# Shaping a nanobody against an SCP2 domain

A tryptophan on a β-strand is the most distinctive residue of this site, which also takes in helices and loops. The target was an SCP2 domain-containing protein from Pseudonocardiaceae, possibly one domain of a longer chain, and the binder was a nanobody of 114 residues. All structures and effects on binding described here were computed, and none was measured.

Target sequence: MSAVEFMSPEHVTAMNALLRDDPTVRAACARVPGRRVLAYRLADGPGGRDVHWTVTVGGTGGTVRFGLDEVPDPDVLVVGEWPRMIRATRASRDGVEQDPGCTAEGDTAVLAEIGEALAVARAVATLPVEFPELPGERHEG

Starting nanobody: QVQLVESGGGLVQAGGSLRLSCAASGSDISDASLGWYRQAPGKQRELVAAIMDFGPILYADSVKGRFTLSRDNAKNTVYLQMNSLKPEDTAVYYCNVFSPGSYWGQGTQVTVSS

This is the structural model for those sequences.
Amino acid sequence: MSAVEFMSPEHVTAMNALLRDDPTVRAACARVPGRRVLAYRLADGPGGRDVHWTVTVGGTGGTVRFGLDEVPDPDVLVVGEWPRMIRATRASRDGVEQDPGCTAEGDTAVLAEIGEALAVARAVATLPVEFPELPGERHEG
Amino acid sequence: QVQLVESGGGLVQAGGSLRLSCAASGSDISDASLGWYRQAPGKQRELVAAIMDFGPILYADSVKGRFTLSRDNAKNTVYLQMNSLKPEDTAVYYCNVFSPGSYWGQGTQVTVSS
Repeated sequence: MSAVEFMSPEHVTAMNALLRDDPTVRAACARVPGRRVLAYRLADGPGGRDVHWTVTVGGTGGTVRFGLDEVPDPDVLVVGEWPRMIRATRASRDGVEQDPGCTAEGDTAVLAEIGEALAVARAVATLPVEFPELPGERHEG
Repeated sequence: QVQLVESGGGLVQAGGSLRLSCAASGSDISDASLGWYRQAPGKQRELVAAIMDFGPILYADSVKGRFTLSRDNAKNTVYLQMNSLKPEDTAVYYCNVFSPGSYWGQGTQVTVSS
């Protein structure tokens, strides 16, 4: 399977297809009280624009679903910078933890409620990805 | 079976520091989602710091710049360094690991006096 770009429309579609009917994800989501929405708003994305990621847990269908549109009134909003988030995420996939410099706003108790469902979703829907090249990055200098 | 043991809580004066530890056994935490949560009397449990499955370390606004989450994979232990403590930080602090399954420690009391 060819790698897709991290959090591209193709990546989100592929993850959602793997999650849609997975019984393990559904079981974890059944333990979440109702529908929960985690959103990211990341400044300085491609073209200087904000990038939006969303994760919806539970509710109709009882699964984990990713999205790329801004949503109104999420339970938790993570605010940060897209290049720093991509760099930190890429490093984490390589076993190196870096601080993304982001903050969480809203009902952060929700993160404990959805954590198991997100962990199960990761086990089901982790795919090989390529990370976008970031402004100012150079290999070997 | 995953077991989590928190330690490092106690009584401290405002402005002081504490370092909480969460030692895990029965599972390797190097790839786990994990975090610290706290619950004060009469309040809901709230996030303090977490390593998210789909991202790096996240801090609550109320503790950013004062608390630092770290992980020592060789000791299978996660830490919460708490500096510049305030009375509002008084709570029971819980370690949580998500991978696979959800595991919580029994909690450690942190009390910050004026």

Residues are numbered sequentially along each chain, without an antibody numbering scheme. Every mutation was made in the binder, on the best design up to that point, called the working design.

## CDR1 and CDR3

The first design changed Asp31 to Asn in CDR1 and Ser102 to Gly in CDR3. The predicted effect on binding, judged against the starting sequence, was a reduction. The pair removed a charge and loosened a loop, but neither sequence could be placed reliably on the target, so no contact explained the loss.

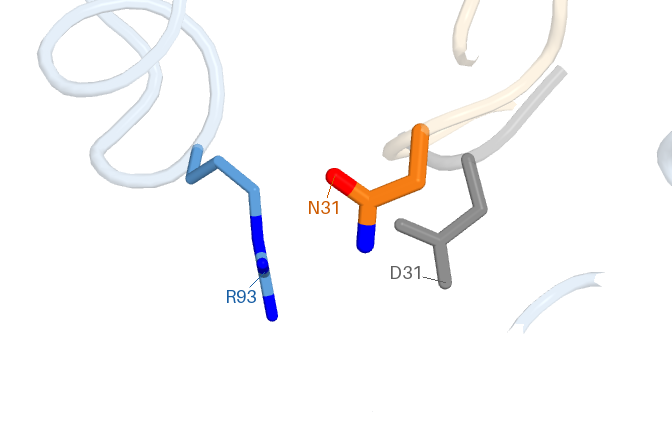
Asp31 to Asn near target Arg93, with the old binder laid onto the new pose; close-ups show old side chains in gray, new ones in orange and target residues in blue. Here and below, any dashes link polar atoms that lie close in one sampled model; a bond that most other predictions lack is treated as absent in the text.

With Phe98 changed to Ile in CDR3, predicted binding was far stronger than for the starting sequence. The binder now had a well-defined pose, with Ile98 against Gly115 and Glu116 of a target helix. Glycine has no side chain and leaves a shallow patch on a helix, which may suit a compact, branched residue better than an aromatic ring. This became the working design.

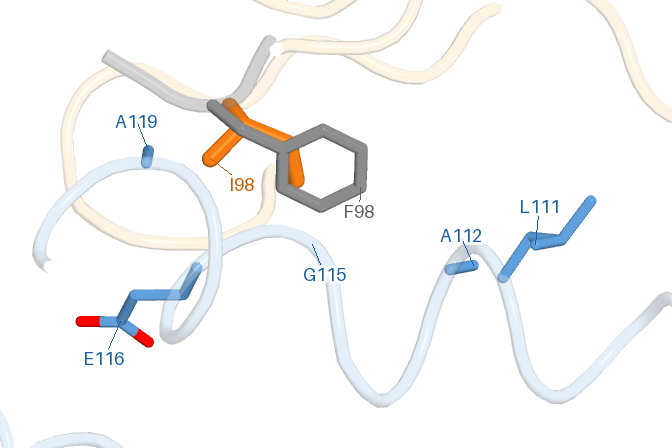
Phe98 to Ile, with target Leu111, Ala112, Gly115, Glu116 and Ala119.

## The packing around binder positions 56 and 98

The next design combined Pro56 to Arg in CDR2 with Ile98 to Asp, and the computed call was greatly weakened binding. Pro56 had rested on target Met85, Ala88 and Pro100, and Ile98 on the helix, but now no dependable pose remained. Both mutations put a charge where a nonpolar side chain had packed, so either could have been responsible. Both were dropped.

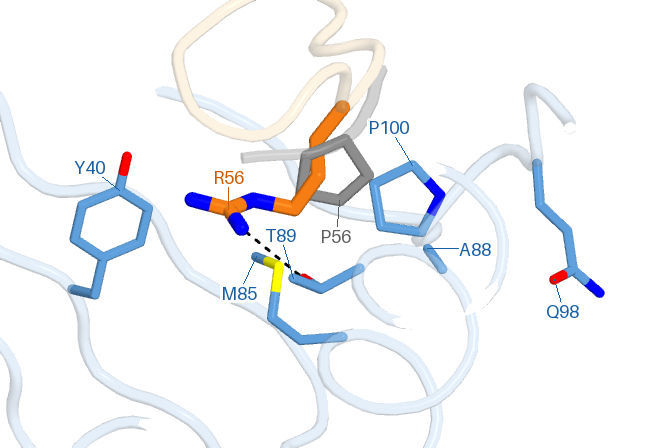
Pro56 to Arg, with target Tyr40, Met85, Ala88, Thr89, Gln98 and Pro100.

A variant carrying Pro56 to Lys and, in CDR3, Gly101 to Tyr was expected to bind far less avidly than the working design. Its pose was again uncertain. Binder Gly101 had only grazed target Glu116, whereas Pro56 had a nonpolar seat. The loss that followed both basic replacements suggested that position 56 tolerates a long, charged chain poorly, although neither was tested alone.

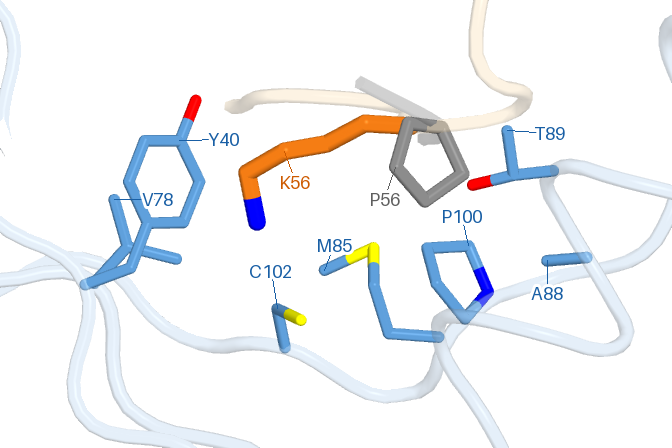
Pro56 to Lys, with target Tyr40, Val78, Met85, Ala88, Thr89, Pro100 and Cys102.

Ile98 to Leu was then compared with the working design, and the variant was predicted to bind much more weakly. Leu98 lay on target Leu111 and Ala112 instead of Gly115, and formed a backbone-to-backbone hydrogen bond with Glu116. Binder Tyr37 lost its hydrogen bond to the backbone of target Ala112, and binder Trp104 lost its packing on the same residue.

Leucine and isoleucine are similarly hydrophobic, but isoleucine branches closer to the backbone. That difference in shape probably mattered for seating the neighboring framework on the helix. Ile98 stayed.

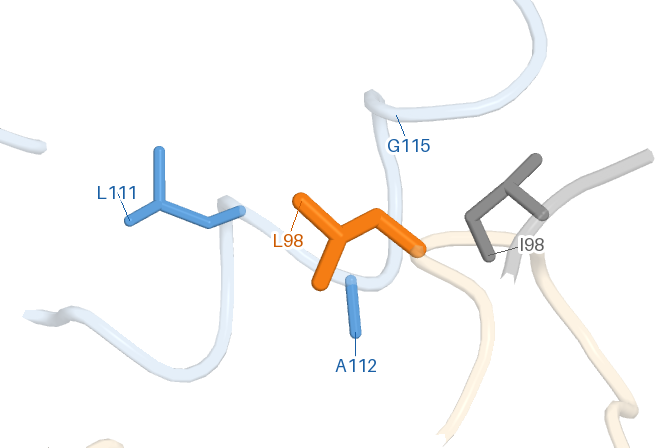
Ile98 to Leu, with the old binder laid onto the new pose, beside target Leu111, Ala112 and Gly115.

## CDR2 and CDR3 along the target's Glu116 helix

The modelled effect of Phe54 to Tyr in CDR2, together with Gly101 to Arg, was a large improvement. Phe54 had touched target Phe66, Leu118 and Arg122, and Tyr54 kept only Arg122. Arg101 turned a glancing contact with target Glu116 into packing and a salt bridge, though it also lay against the like-charged target Arg31. The salt bridge was a plausible contributor, but the mutations were not separated. Both entered the working design.

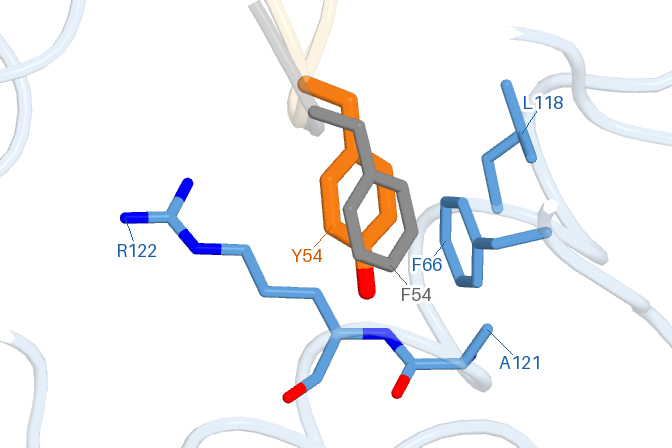
Phe54 to Tyr, with target Phe66, Leu118, Ala121 and Arg122.

With Pro100 changed to Gly in CDR3, predicted binding was about the same as for the working design. Either residue merely brushed target Glu116, while binder Ser102 gained packing and a backbone hydrogen bond there. The proline ring apparently contributed little, and the mutation was not adopted.

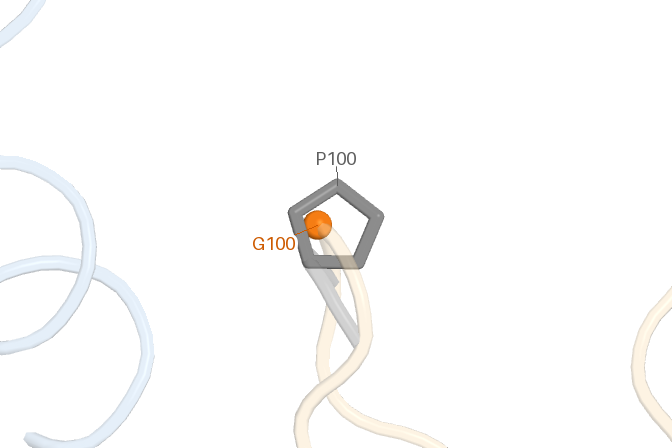
Pro100 to Gly, with no target residue close enough to be drawn.

For Ile57 to Leu in CDR2 with Ser102 to Asp, the computed call was a steep loss of binding. Ile57 had lightly touched the target loop around Asp99, and Leu57 packed more firmly on Glu97, Gln98 and Asp99. Binder Asp53 also gained packing on target Leu118 and a hydrogen bond to the backbone of Ala119.

These additions did not account for the loss. Asp102, like the serine before it, skimmed target Ala112 and Glu116, so repulsion between the acids was one possible cause. The pair was discarded.

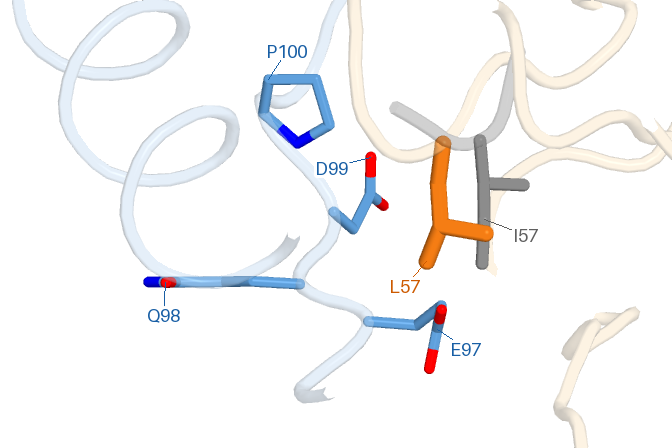
Ile57 to Leu, with target Glu97, Gln98, Asp99 and Pro100.

The variant pairing Asp53 to Glu in CDR2 with Ile57 to Leu was predicted to bind about as well as the working design, which stayed unchanged. Glu53 kept the salt bridge to target Arg122, lost a backbone hydrogen bond to it, and reached Leu118 and Ala119. Leu57 lay against target Gln98 and Asp99. Since leucine was tolerated here, Asp102 became the likelier cause of the previous loss.

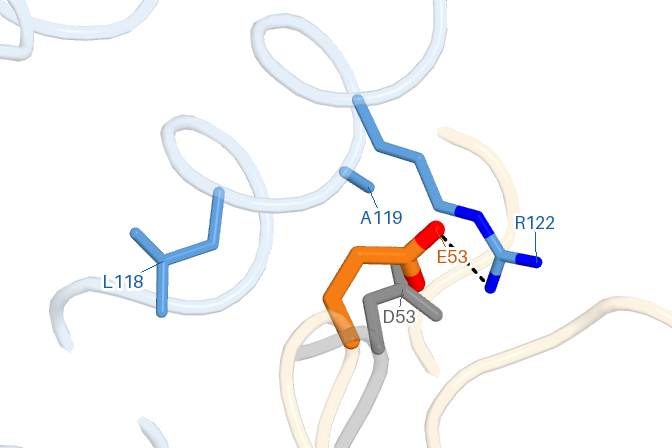
Asp53 to Glu, with target Leu118, Ala119 and Arg122.

Set against the working design, Leu58 to Val in CDR2 with Arg101 to Glu came out level in predicted binding and was not kept. Leu58 had packed on target Val78 and Cys102, while the shorter valine met Cys102, Thr103 and Ala104. Glu101 gave up both the salt bridge to target Glu116 and the close approach to Arg31.

Binder Tyr59 and Ser102 gained backbone hydrogen bonds to target Ala104 and Glu116, respectively, and binder Asp53 picked up target Leu118. These may have compensated, but the salt bridge was evidently dispensable in this setting.

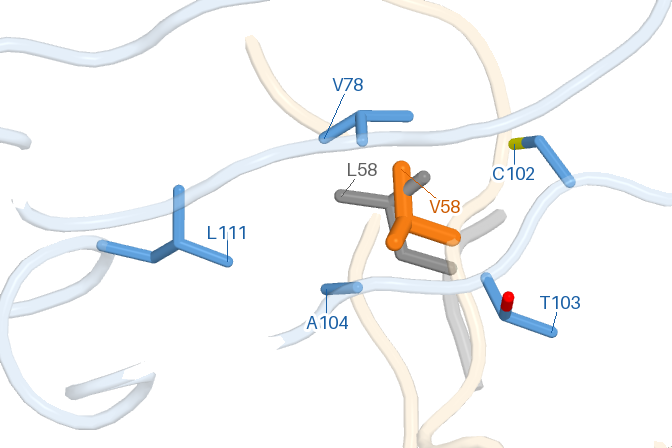
Leu58 to Val, with target Val78, Cys102, Thr103, Ala104 and Leu111.

## The CDR2 tip and the base of CDR3

The predicted effect of Tyr54 to Gln alone was neutral. Gln54 retained the contact with target Arg122 and added packing and a hydrogen bond with Arg93, while binder Pro56 lost touch with target Ala88. Beside these arginines, a polar chain seemed to serve as well as a ring. The working design kept its tyrosine.

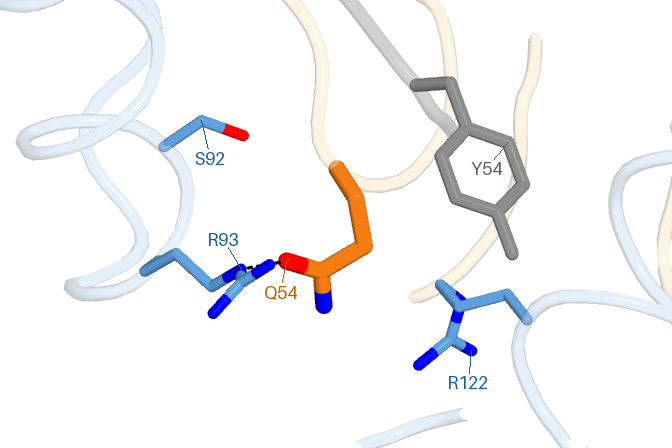
Tyr54 to Gln, with the old binder laid onto the new pose, beside target Ser92, Arg93 and Arg122.

With Met52 to Trp in CDR2 added to Tyr54 to Gln, modelled binding again roughly matched the working design. Met52 had made no lasting contact, whereas Trp52 packed on target Leu38, Leu111, Ile114, Gly115 and Leu118 and hydrogen-bonded to Tyr40. Gln54 stayed on target Arg122 and made a backbone hydrogen bond to Ser92. The contacts did not explain why so much new hydrophobic packing brought no gain, and neither mutation was carried forward.

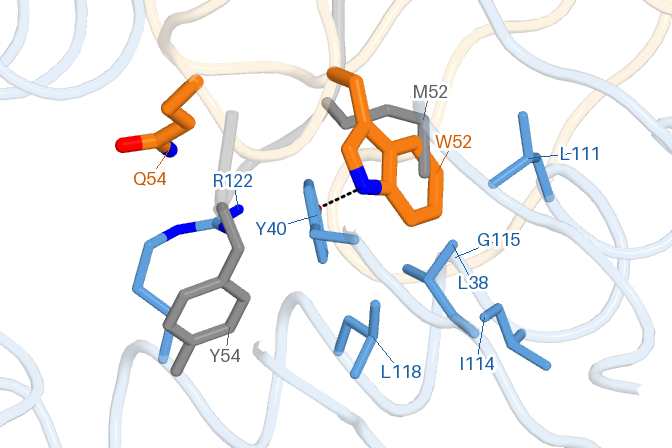
Met52 to Trp and Tyr54 to Gln, with target Leu38, Tyr40, Leu111, Ile114, Gly115, Leu118 and Arg122.

Asn96 to Trp, at the base of CDR3, drew a prediction of weakened binding and was set aside. The indole pressed on target Ala112, which the asparagine had scarcely reached. Binder Tyr37 gained a hydrogen bond to the backbone of target Thr108, and binder Ser102 engaged target Glu116. However, binder Pro56 came off target Ala88, and binder Asp61 came off target Thr103. The bulky ring may have shifted the nanobody at the expense of contacts farther away.

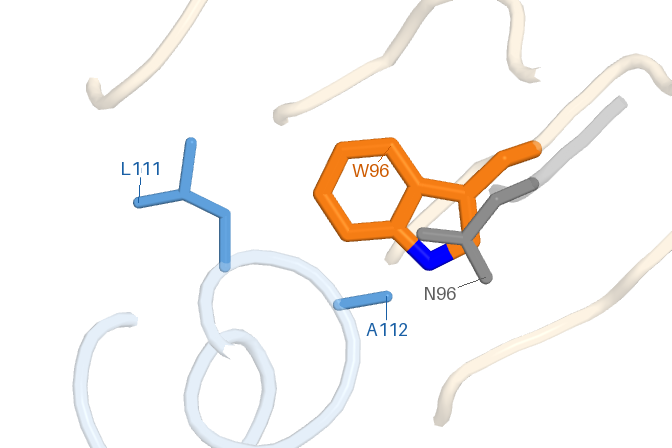
Asn96 to Trp, with target Leu111 and Ala112.

The variant with Tyr54 to Phe and Gly55 to Pro, both in CDR2, was expected to bind more avidly than the working design. Position 54 left target Arg122 for a largely hydrophobic pocket formed by Phe6, Met7, Tyr40, Trp53, Met85 and Thr89, and made a backbone hydrogen bond to Tyr40. Pro55 packed on target Tyr40, Met85 and Cys102, where glycine had held no stable contact.

Binder Asp53 added a salt bridge to target Arg93, binder Pro56 traded target Met85 for Ser92, and binder Ile57 settled on target Pro100. Binder Arg71 lost a salt bridge to target Glu97, and binder Ile98 lost its contact with target Glu116.

Phe54 had lain outside this pocket when glycine followed it, so the rigid proline may have helped steer it inside, although Pro55 was never tested alone. This became the working design.

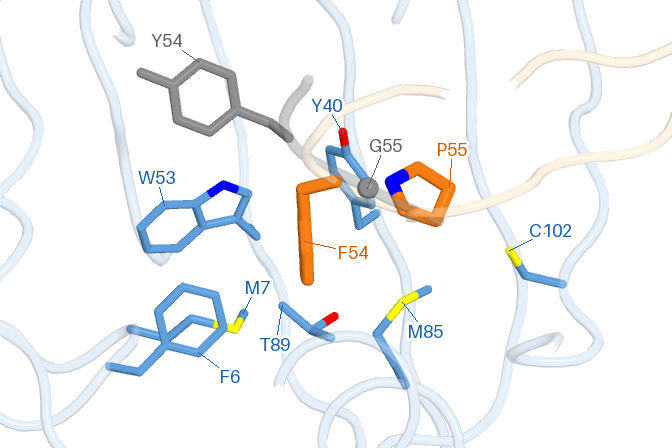
Tyr54 to Phe and Gly55 to Pro, with target Phe6, Met7, Tyr40, Trp53, Met85, Thr89 and Cys102.

Asp53 to Tyr with Ser102 to Ile, compared with the new working design, was predicted to bind equally well and was not adopted. Tyr53 replaced the salt bridges to target Arg93 and Arg122 with packing on both and a hydrogen bond to Arg93. Aromatic rings can lie favorably against arginine, which may have offset the lost charge. Position 102 moved from a faint contact with target Ala112 to packing on Glu113, and binder Pro100 reached target Val120.

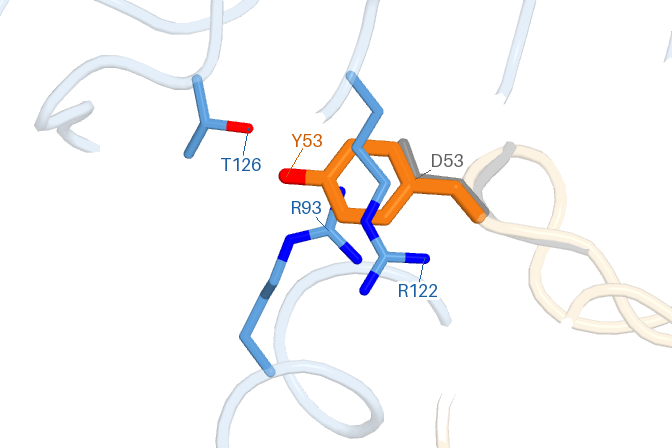
Asp53 to Tyr, with target Arg93, Arg122 and Thr126.

The computed effect of Phe54 to Ile with Ile57 to Leu was neutral, and the working design stood. Ile54 kept target Phe6, Tyr40 and Trp53, along with the backbone hydrogen bond, but no longer reached Met7, Met85 or Thr89. Position 57 moved from target Pro100 to Asp99, and binder Pro55 lost target Tyr40. The pocket therefore seemed to accept a smaller, aliphatic occupant.

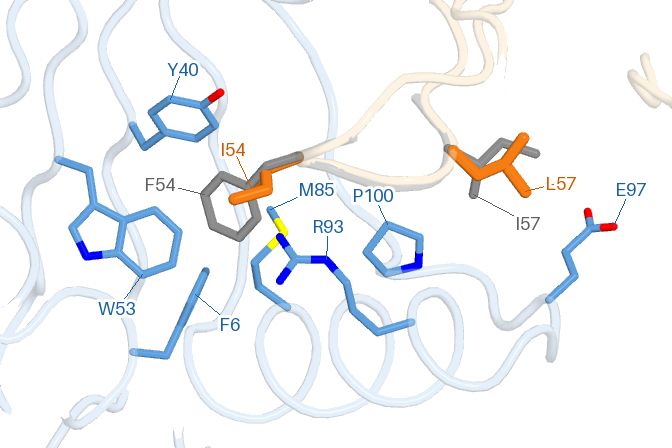
Phe54 to Ile and Ile57 to Leu, with target Phe6, Tyr40, Trp53, Met85, Arg93, Glu97 and Pro100.

## The whole interface

The best design overall carried Gly55 to Pro, Phe98 to Ile and Gly101 to Arg, with position 54 back at its original phenylalanine. Its interface was confidently modelled, and its predicted binding was far stronger than that of the starting nanobody.

Final sequence: QVQLVESGGGLVQAGGSLRLSCAASGSDISDASLGWYRQAPGKQRELVAAIMDFPPILYADSVKGRFTLSRDNAKNTVYLQMNSLKPEDTAVYYCNVISPRSYWGQGTQVTVSS

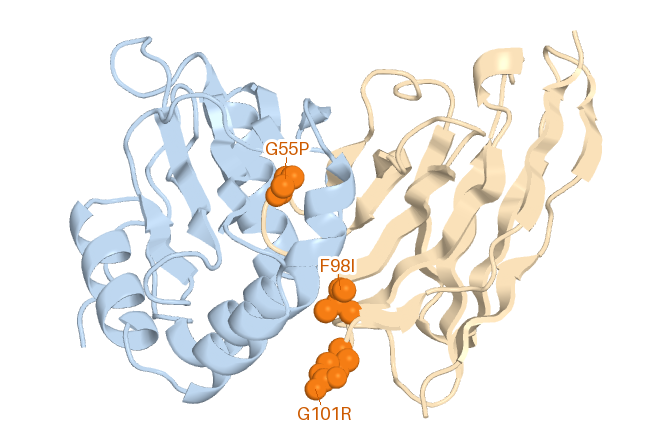
The final complex, with the target in pale blue, the binder in pale orange and side chains that differ from the start as orange spheres.

## What this target wants from a binder

The predictions favor isoleucine at binder position 98, against target Gly115, with framework Tyr37 and Trp104 on target Ala112 and framework Leu47 on target Thr108. In CDR2 they favor a hydrophobic residue at 54, either Phe or Ile, in the pocket by target Tyr40 and Trp53, followed by prolines at 55 and 56. Binder Leu58, Asp61 and Lys64 extend the interface over the target segment from Gly101 to Ala104.

Charge pairing appeared more flexible. Binder position 53 accepted Asp, Glu or Tyr beside target Arg122, and Arg101 could be replaced in one paired design despite its salt bridge.

The predictions argue against Leu or Phe at binder position 98 and Trp at 96. Less certainly, because these came with other mutations, they disfavor a basic residue at 56 and Asp at 98 or 102. Extra contacts alone did not reliably improve predicted binding, so a new side chain is best judged by how the whole interface settles around it.